The target is SBA1_100048, a bacterial protein of the UPF0235 family. Its site consists mostly of loops, and the design facing it is a helical minibinder of 90 residues.

Target sequence: MALIRETAEGVTFPVRVHPRARKNAVTGALGDALKVSLTAPPLEGRANQACIEFFAQLLRVPRSSVTIASGQTSRNKVLCVAGVTAQYVRDRLQA

Starting binder: HHHMTPEQRRRKRRRLRIIRIRQRILDRVLKRVARSGLSKREKRRINKALQRVGDRLDEIEDELDEDDPDKDKRLDRLAAIIARLIKAVQ

Predicted structure:
């Protein structure tokens, strides 16, 4: 299971993004990271925007609550989600 | 997964550490581009180049279980590109 850490503002968790996939999905774990496939190409921040949108919809939070804390140009990213608990995120990922 | 010698594991860890440092540098350069007075066209050009460097770093990371000294040359070339991109936003 991915490592979900609570912060003062919400949670952070590492993800490994696979762009140009057939569909947007959580596909498993890779070490501490959540494996995520996205249909978007990696160009001009499209994968970043798709990642933000995907998790906003999955976690049922506003898009503005989801940011990429690090790894803007890497497939290995850390996401930050404001205003939620780690348990909320775990519950949504298991649904 | 191949059995790695202690020396091969040490080189892998060093290369991964370099990759992580450079990824953090790319994040900082992206922020500086966003704050800069550069034109939209110049920002787009630099951001594309930053993304290409990020892609090359990801490729090297995917190959780290292969102990190939060519990776060090590839990392050196990327460092030179990063230095030029930093200068472009000064």
């Amino acid at each position: 299971m991915a490592l979900i850490r609570e912060t003062a503002e919400g949670v952070t968790f590492p993800v490994r993004v696979h762009p140009r996939a057939r569909k947007n999905a959580v596909t498993g774990a890779l070490g501490d990271a959540l494996k995520v496939s996205l249909t978007a190409p990696p160009l001009e921040g499209r994968a970043n925007q798709a990642c933000i949108e995907f998790f906003a919809q999955l976690l049922r939070v506003p898009r503005s609550s989801v940011t990429i804390a690090s790894g803007q140009t890497s497939r290995n990213k850390v996401l930050c989600v404001a205003g939620v608990t780690a348990q909320y995120v775990r519950d949504r990922l298991q649904a | 997964h191949h059995h790695m010698t202690p020396e091969q594991r040490r080189r892998k860890r060093r290369r991964l550490r370099i990759i992580r440092i450079r990824q953090r540098i790319l994040d900082r350069v992206l922020k500086r581009v966003a704050r800069s007075g550069l034109s939209k066209r110049e920002k787009r050009r630099i951001n594309k180049a930053l993304q290409r460097v990020g892609d090359r770093l990801d490729e090297i990371e995917d190959e780290l279980d292969e102990d190939d000294p060519d990776k060090d040359k590839r990392l050196d070339r990327l460092a030179a590109i990063i230095a030029r991109l930093i200068k472009a936003v000064q």

The site includes the target's loop from Gly71 to Arg75, flanked by Ser70 and Asn76, another loop from Pro42 to Gly45, and Arg16. The binder meets it with its first two helices. All structures and effects described here are computed, not measured. Each round makes replacements in the best binder so far, the incumbent.

## Round 1: positions 30 and 58

Does the Leu30Asn, Asp58His variant show higher predicted affinity than the starting design? No, much lower. The binder's Leu30 rests against the target's Gln72, while Asp58 hydrogen-bonds to the target's Ser74 and Arg75 backbone and forms a salt bridge with Arg75. The variant has no reliable pose, and either replacement could be responsible.

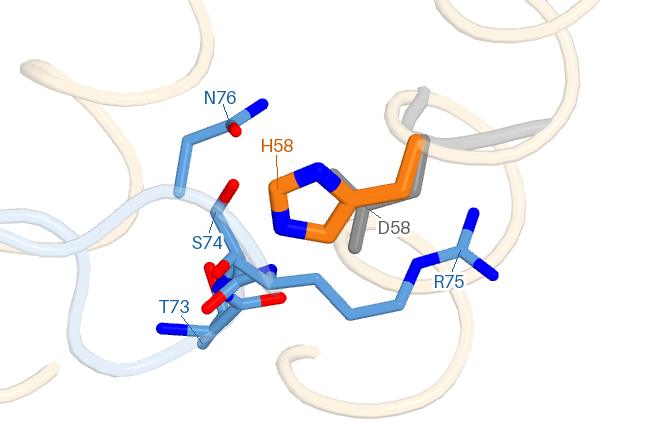
Asp58His overlaid on the earlier pose near Ser74 and Arg75, with the old side chain gray, the new one orange and target residues blue. These views use one predicted model apiece and draw its polar contacts as dashes; the text goes by what most predictions agree on, which may be fewer bonds.

## Round 2: position 26

Would Leu26Phe likely compromise the binder's hold? Yes, the predicted hold weakens severely. Leu26, on the first helix, only grazes the target's Thr73. With the larger aromatic ring the model finds no convincing placement, and so slight an original contact does not explain why.

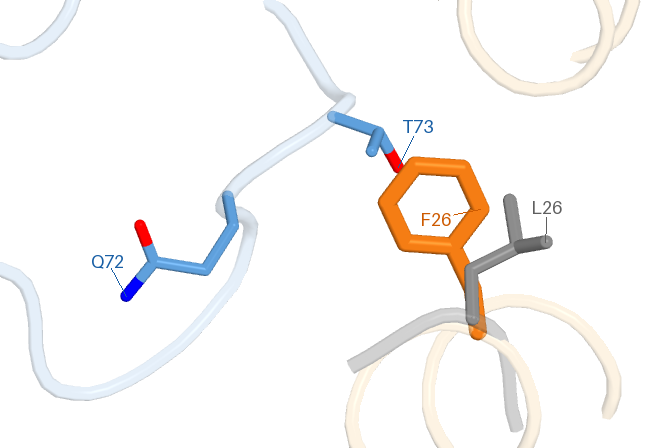
Leu26Phe superimposed on the earlier pose beside the target's Gln72 and Thr73.

## Round 3: position 58

How does Asp58Leu alter recognition of the target? Predicted recognition worsens, and the pose becomes uncertain. Leucine branches much as aspartate does, but its side chain has no charge and cannot hydrogen-bond. This suggests that the target's Ser74 and Arg75 need a polar partner here.

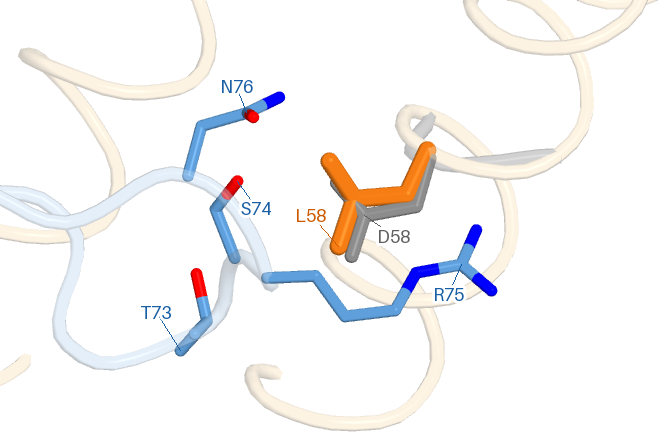
Asp58Leu overlaid on the earlier pose by the target's Ser74 and Arg75.

## Round 4: positions 59 and 62

Is affinity expected to rise with Glu59Arg and Asp62Leu? No, it falls steeply. On the second helix, Glu59 brushes the target's Arg75, and Asp62 forms salt bridges with both Arg16 and Arg75. No dependable pose remains. Removing acids and adding a positive charge near arginines is a plausible cause, though the replacements cannot be judged separately.

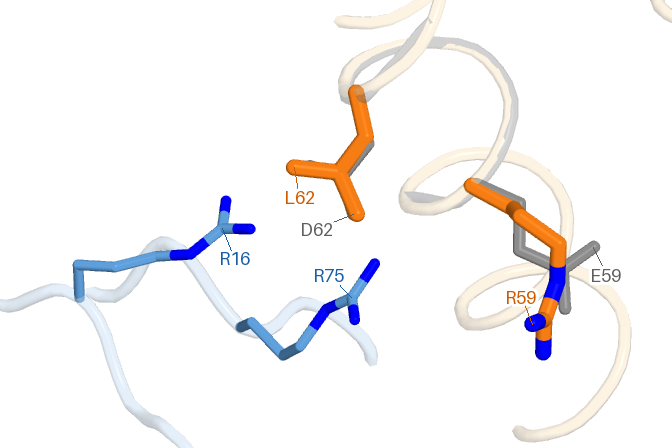
Glu59Arg and Asp62Leu set on the earlier pose with the target's Arg16 and Arg75.

## Round 5: position 51

Would Gln51Phe loosen the binder's hold? Probably not, as the predicted hold tightens. Gln51, on the second helix, lies against the target's Thr73 and hydrogen-bonds to its backbone. Phenylalanine gives up that bond but touches Glu44 and Gly45 as well as Thr73, so its broad ring appears to bridge the two loops. The binder's Leu26 and Leu30 also settle against Thr73. This variant becomes the incumbent.

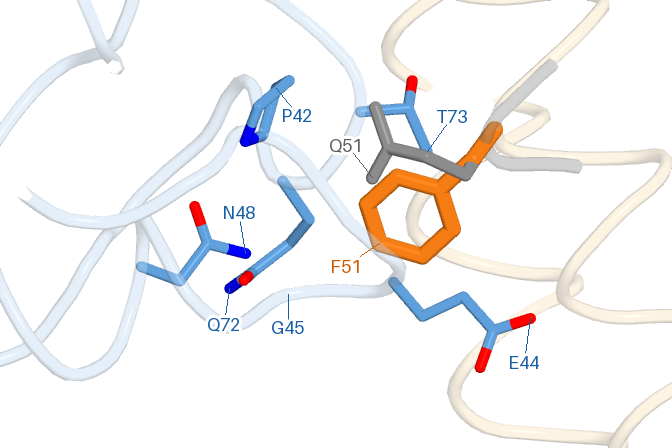
Gln51Phe among the target's Glu44, Gly45 and Thr73.

## Round 6: position 51

What does Phe51Arg do to recognition? In the prediction, it worsens sharply. Arginine might seem a natural partner for the target's Glu44, but the variant cannot be placed with confidence. A flexible, charged chain probably cannot reproduce the ring's fit against Glu44, Gly45 and Thr73.

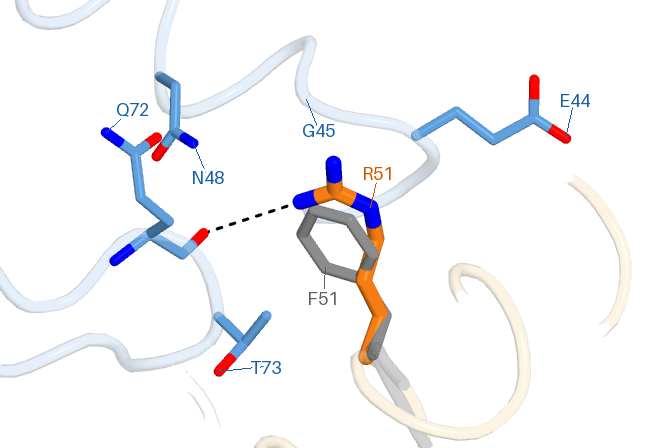
Phe51Arg near the target's Glu44, Gly45 and Thr73.

## Round 7: positions 51 and 58

Do Phe51Leu and Asp58Tyr enhance predicted affinity over the incumbent? No, they greatly diminish it. The binder trades its ring between the loops for a smaller hydrophobic group, and its acid at the target's Arg75 for a bulky neutral one. With both changed and no trustworthy pose, leucine's own effect at 51 stays unknown.

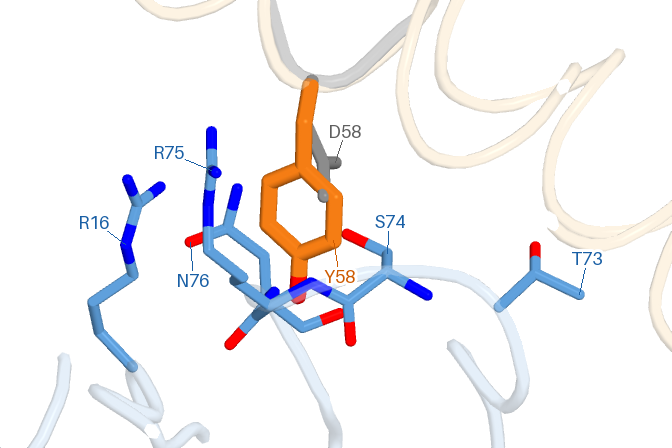
Asp58Tyr overlaid on the earlier pose near the target's Arg16, Ser74 and Arg75.

## Round 8: positions 26 and 58

Would Leu26Asn with Asp58Leu compromise the hold? Yes, badly, according to the model, which settles on no clear pose. Leu26 in the incumbent leans on the target's Thr73, and asparagine offers less nonpolar surface for that contact. Asp58Leu was already unfavorable alone, however, so the share due to Leu26Asn is unclear.

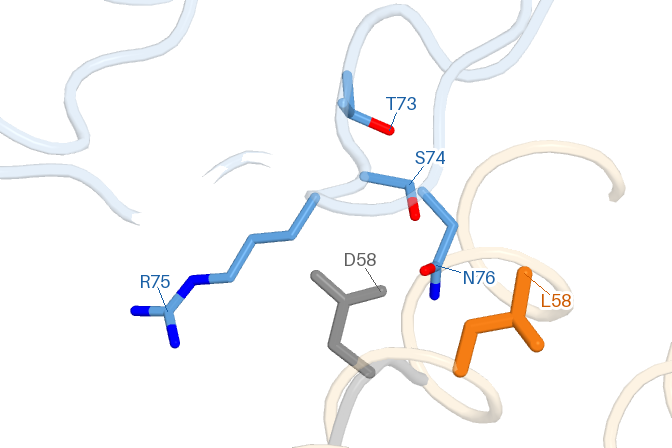
Asp58Leu beside the target's Thr73, Ser74 and Arg75.

## Round 9: position 23

How does Gln23His change recognition? Predicted recognition improves. Gln23, on the first helix, hydrogen-bonds to the target's Ser74. Histidine instead lies against Ser74 and bonds to both the backbone and side chain of Thr73, suggesting that a compact polar ring suits this loop.

The binder's Asp27 also gains hydrogen bonds to Thr73, while Leu30 loses touch with that residue and Asp58 loses its bond to Ser74. His23 joins Phe51 in the incumbent.

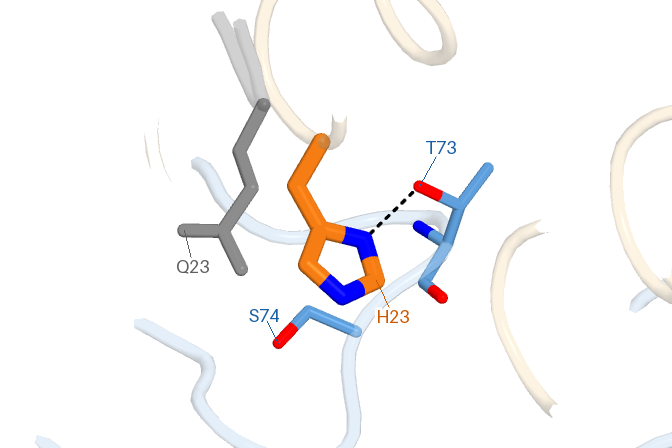
Gln23His with the target's Thr73 and Ser74.

## Round 10: position 51

Does Phe51Asn raise computed affinity? No, it lowers it drastically, leaving no credible pose. Asparagine is small and polar, and probably cannot span the target's Glu44, Gly45 and Thr73. Taken with glutamine and arginine, it points to a preference for a broad nonpolar face here.

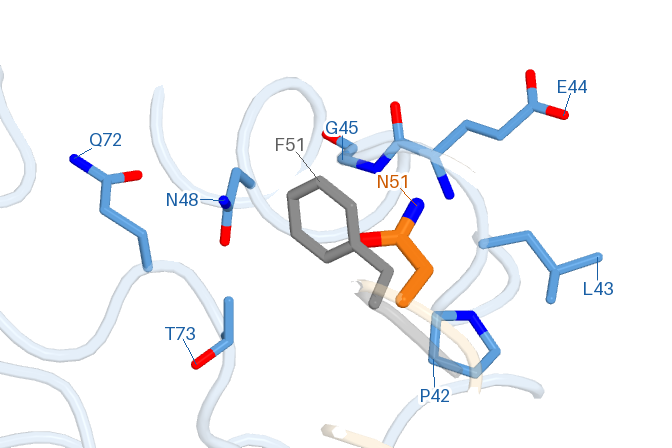
Phe51Asn superimposed on the earlier pose near the target's Glu44, Gly45 and Thr73.

## Round 11: position 58

Is Asp58Lys likely to weaken the hold? Yes, the modelled loss is large. Aspartate pairs with the charge of the target's Arg75 and bonds to its backbone. Lysine puts a like charge there, so repulsion is a reasonable inference, although the pose is too uncertain to show it.

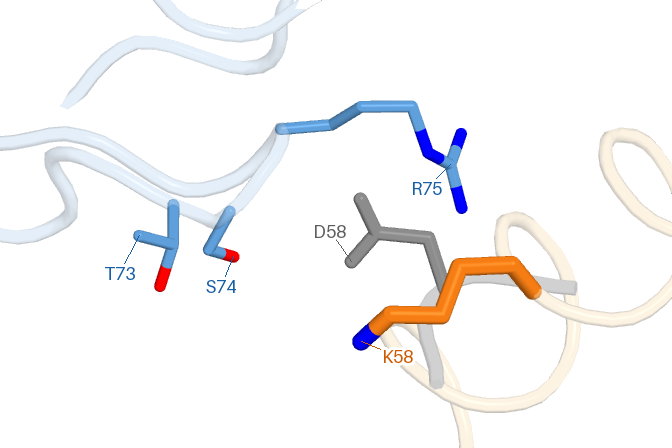
Asp58Lys next to the target's Ser74 and Arg75.

## Round 12: positions 26 and 59

How do Leu26Phe and Glu59Asp affect recognition? It improves in the prediction. Phe26 keeps leucine's contact with the target's Thr73, and the shorter Asp59 forms a salt bridge with Arg75, which glutamate only skimmed. The binder's His23 now nestles against Thr73, and Asp27 against Ser70. In exchange, Asp27 loses its bonds to Thr73, and Glu61 a salt bridge with the target's Arg16.

Both replacements enter the incumbent, and neither can be credited alone. Leu26Phe fared very poorly in the starting design, so its effect seems to depend on its neighbors.

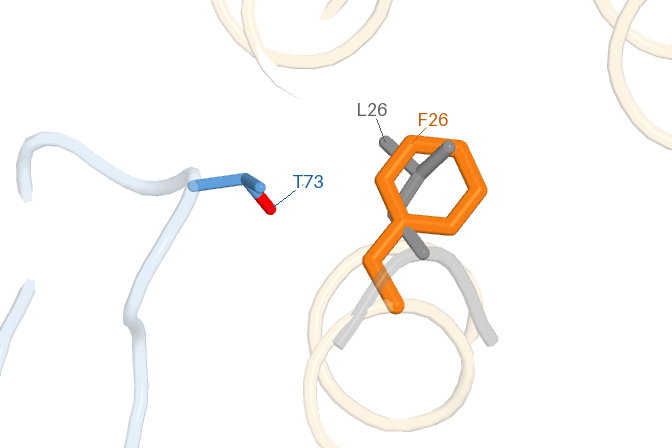
Leu26Phe beside the target's Thr73.

## Round 13: position 48

Does the Lys48Met variant surpass the incumbent in predicted affinity? No, it falls far short and has no secure pose. The binder's Lys48 lies along the target's Glu44 and forms a salt bridge with it. Methionine keeps a long chain but drops the charge, which implies that the charge matters.

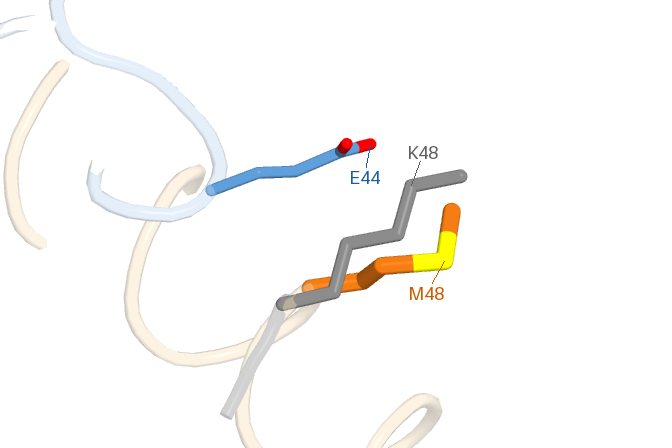
Lys48Met overlaid on the earlier pose by the target's Glu44.

## Round 14: position 55

Would Asp55Glu compromise the hold? Unlikely, as the predicted hold stays about the same. Asp55, on the second helix, touches the target's Pro42 and forms a salt bridge with Arg75. The longer glutamate only brushes Arg20, Pro42, Thr73 and Arg75. Keeping a negative charge nearby may be enough. The incumbent retains Asp55.

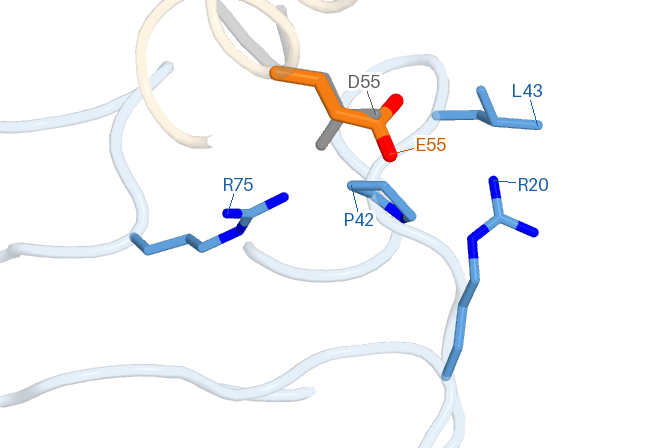
Asp55Glu among the target's Arg20, Pro42 and Arg75.

## Round 15: positions 30 and 58

How do Leu30Ser and Asp58Tyr alter recognition? Modelled recognition becomes much worse, and the binder adopts a different pose. Ser30 finds no lasting contact where leucine met the target's Gln72. Tyr58 lies against the target's His18, Pro19 and Arg75, without aspartate's salt bridge or backbone bond. Those new contacts evidently do not offset the combined losses.

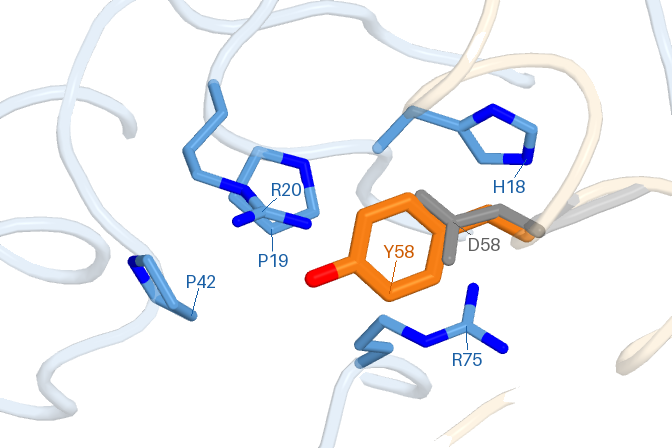
Asp58Tyr near the target's His18, Pro19 and Arg75, with the old binder laid onto the new pose.

## Round 16: positions 52 and 58

Do Arg52Asn and Asp58Ile increase expected affinity? No, it drops heavily, and the placement is unreliable. The binder's Arg52 hardly reaches the target's Leu43, whereas Asp58 is closely engaged with Ser74 and Arg75. Earlier rounds make the lost aspartate the likelier cause, but Arg52Asn is not tested alone.

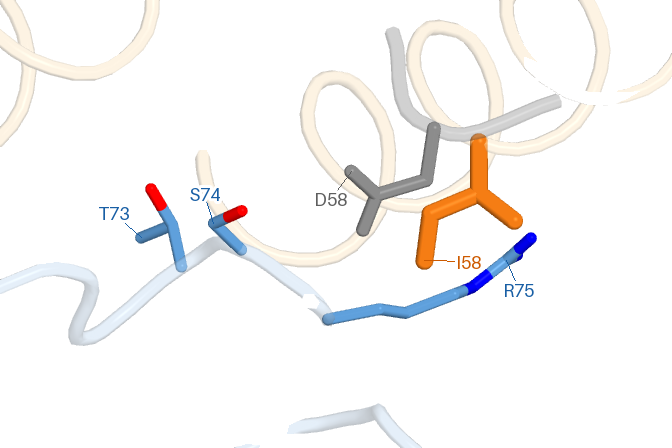
Asp58Ile set on the earlier pose beside the target's Ser74 and Arg75.

## Round 17: position 27

Would Asp27Asn weaken the hold? Yes, the predicted weakening is severe. Asp27, on the first helix, touches the target's Ser70 and Gln72 and hydrogen-bonds to the backbone of Gly71 and Gln72. Asparagine keeps only the contact with Gln72, and the binder's Leu30 loses its own. Despite the similar size, a neutral amide seems a poor substitute for a carboxylate accepting bonds from backbone NH groups.

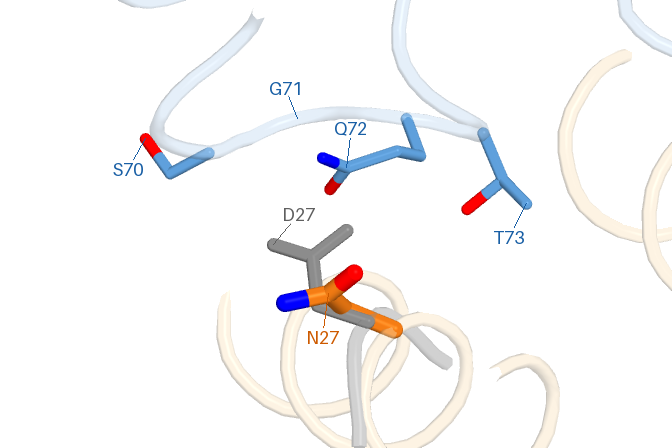
Asp27Asn with the target's Ser70, Gly71 and Gln72.

## Round 18: position 61

What does Glu61Lys do to recognition? Predicted recognition deteriorates greatly, with no well-defined pose. The binder's Glu61 hydrogen-bonds to the target's Asn76. Lysine cannot accept such a bond and brings positive charge near the target's Arg16, and either could contribute.

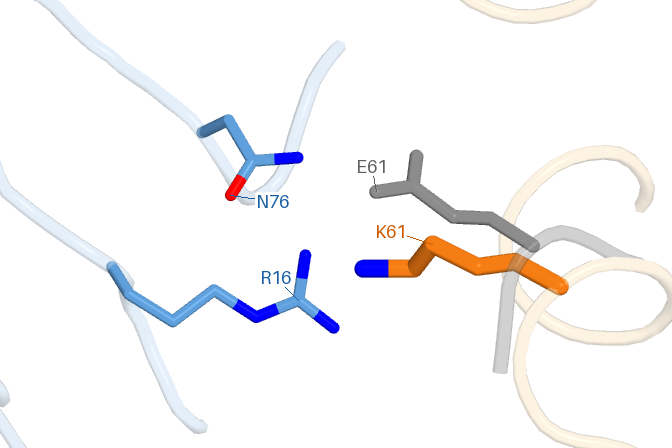
Glu61Lys overlaid on the earlier pose near the target's Arg16 and Asn76.

## Round 19: position 30

Does Leu30Gln enhance predicted affinity over the incumbent? No, it diminishes it. Both side chains rest on the target's Gln72, so the contacts alone do not explain the difference. Leucine's nonpolar surface may simply fit better there.

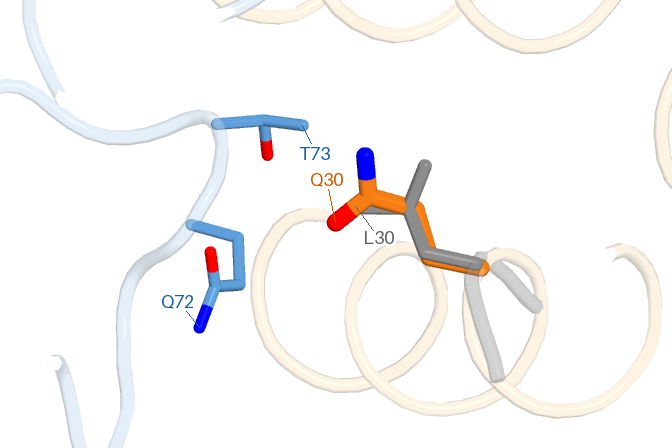
Leu30Gln beside the target's Gln72 and Thr73.

## The final design and what the target prefers

The best design comes from round 12 and carries Gln23His, Leu26Phe, Gln51Phe and Glu59Asp. Its interface is modelled with confidence, and its predicted binding is far better than the starting design's.

Final binder: HHHMTPEQRRRKRRRLRIIRIRHRIFDRVLKRVARSGLSKREKRRINKALFRVGDRLDDIEDELDEDDPDKDKRLDRLAAIIARLIKAVQ

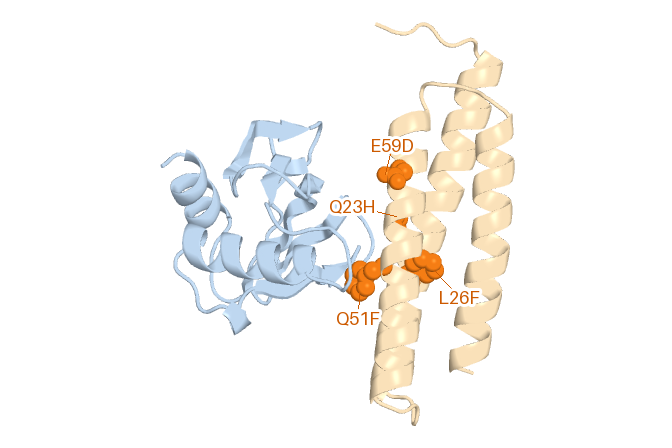
The final complex, with the target pale blue, the binder pale orange and side chains that differ from the start as orange spheres.

Along the binder's first helix, the predictions favor histidine at 23 for the target's Thr73 and Ser74, aspartate at 27 for the backbone of Gly71 and Gln72, and leucine at 30 against Gln72. Position 26 offers a nonpolar surface to Thr73, with phenylalanine supported only alongside the other final replacements.

On the second helix, they favor phenylalanine at 51 between the target's loops and lysine at 48 opposite Glu44. Beyond these, they favor a run of acids: Asp58 most clearly, with Asp55, Asp59 and Asp62 also facing the target's Arg75, Asp62 reaching Arg16, and Glu61 meeting Asn76. Position 55 tolerates either acid.

The predictions argue against removing the charge at binder positions 27, 48 or 58, placing positive residues among the acids, and putting polar side chains at 30 or 51.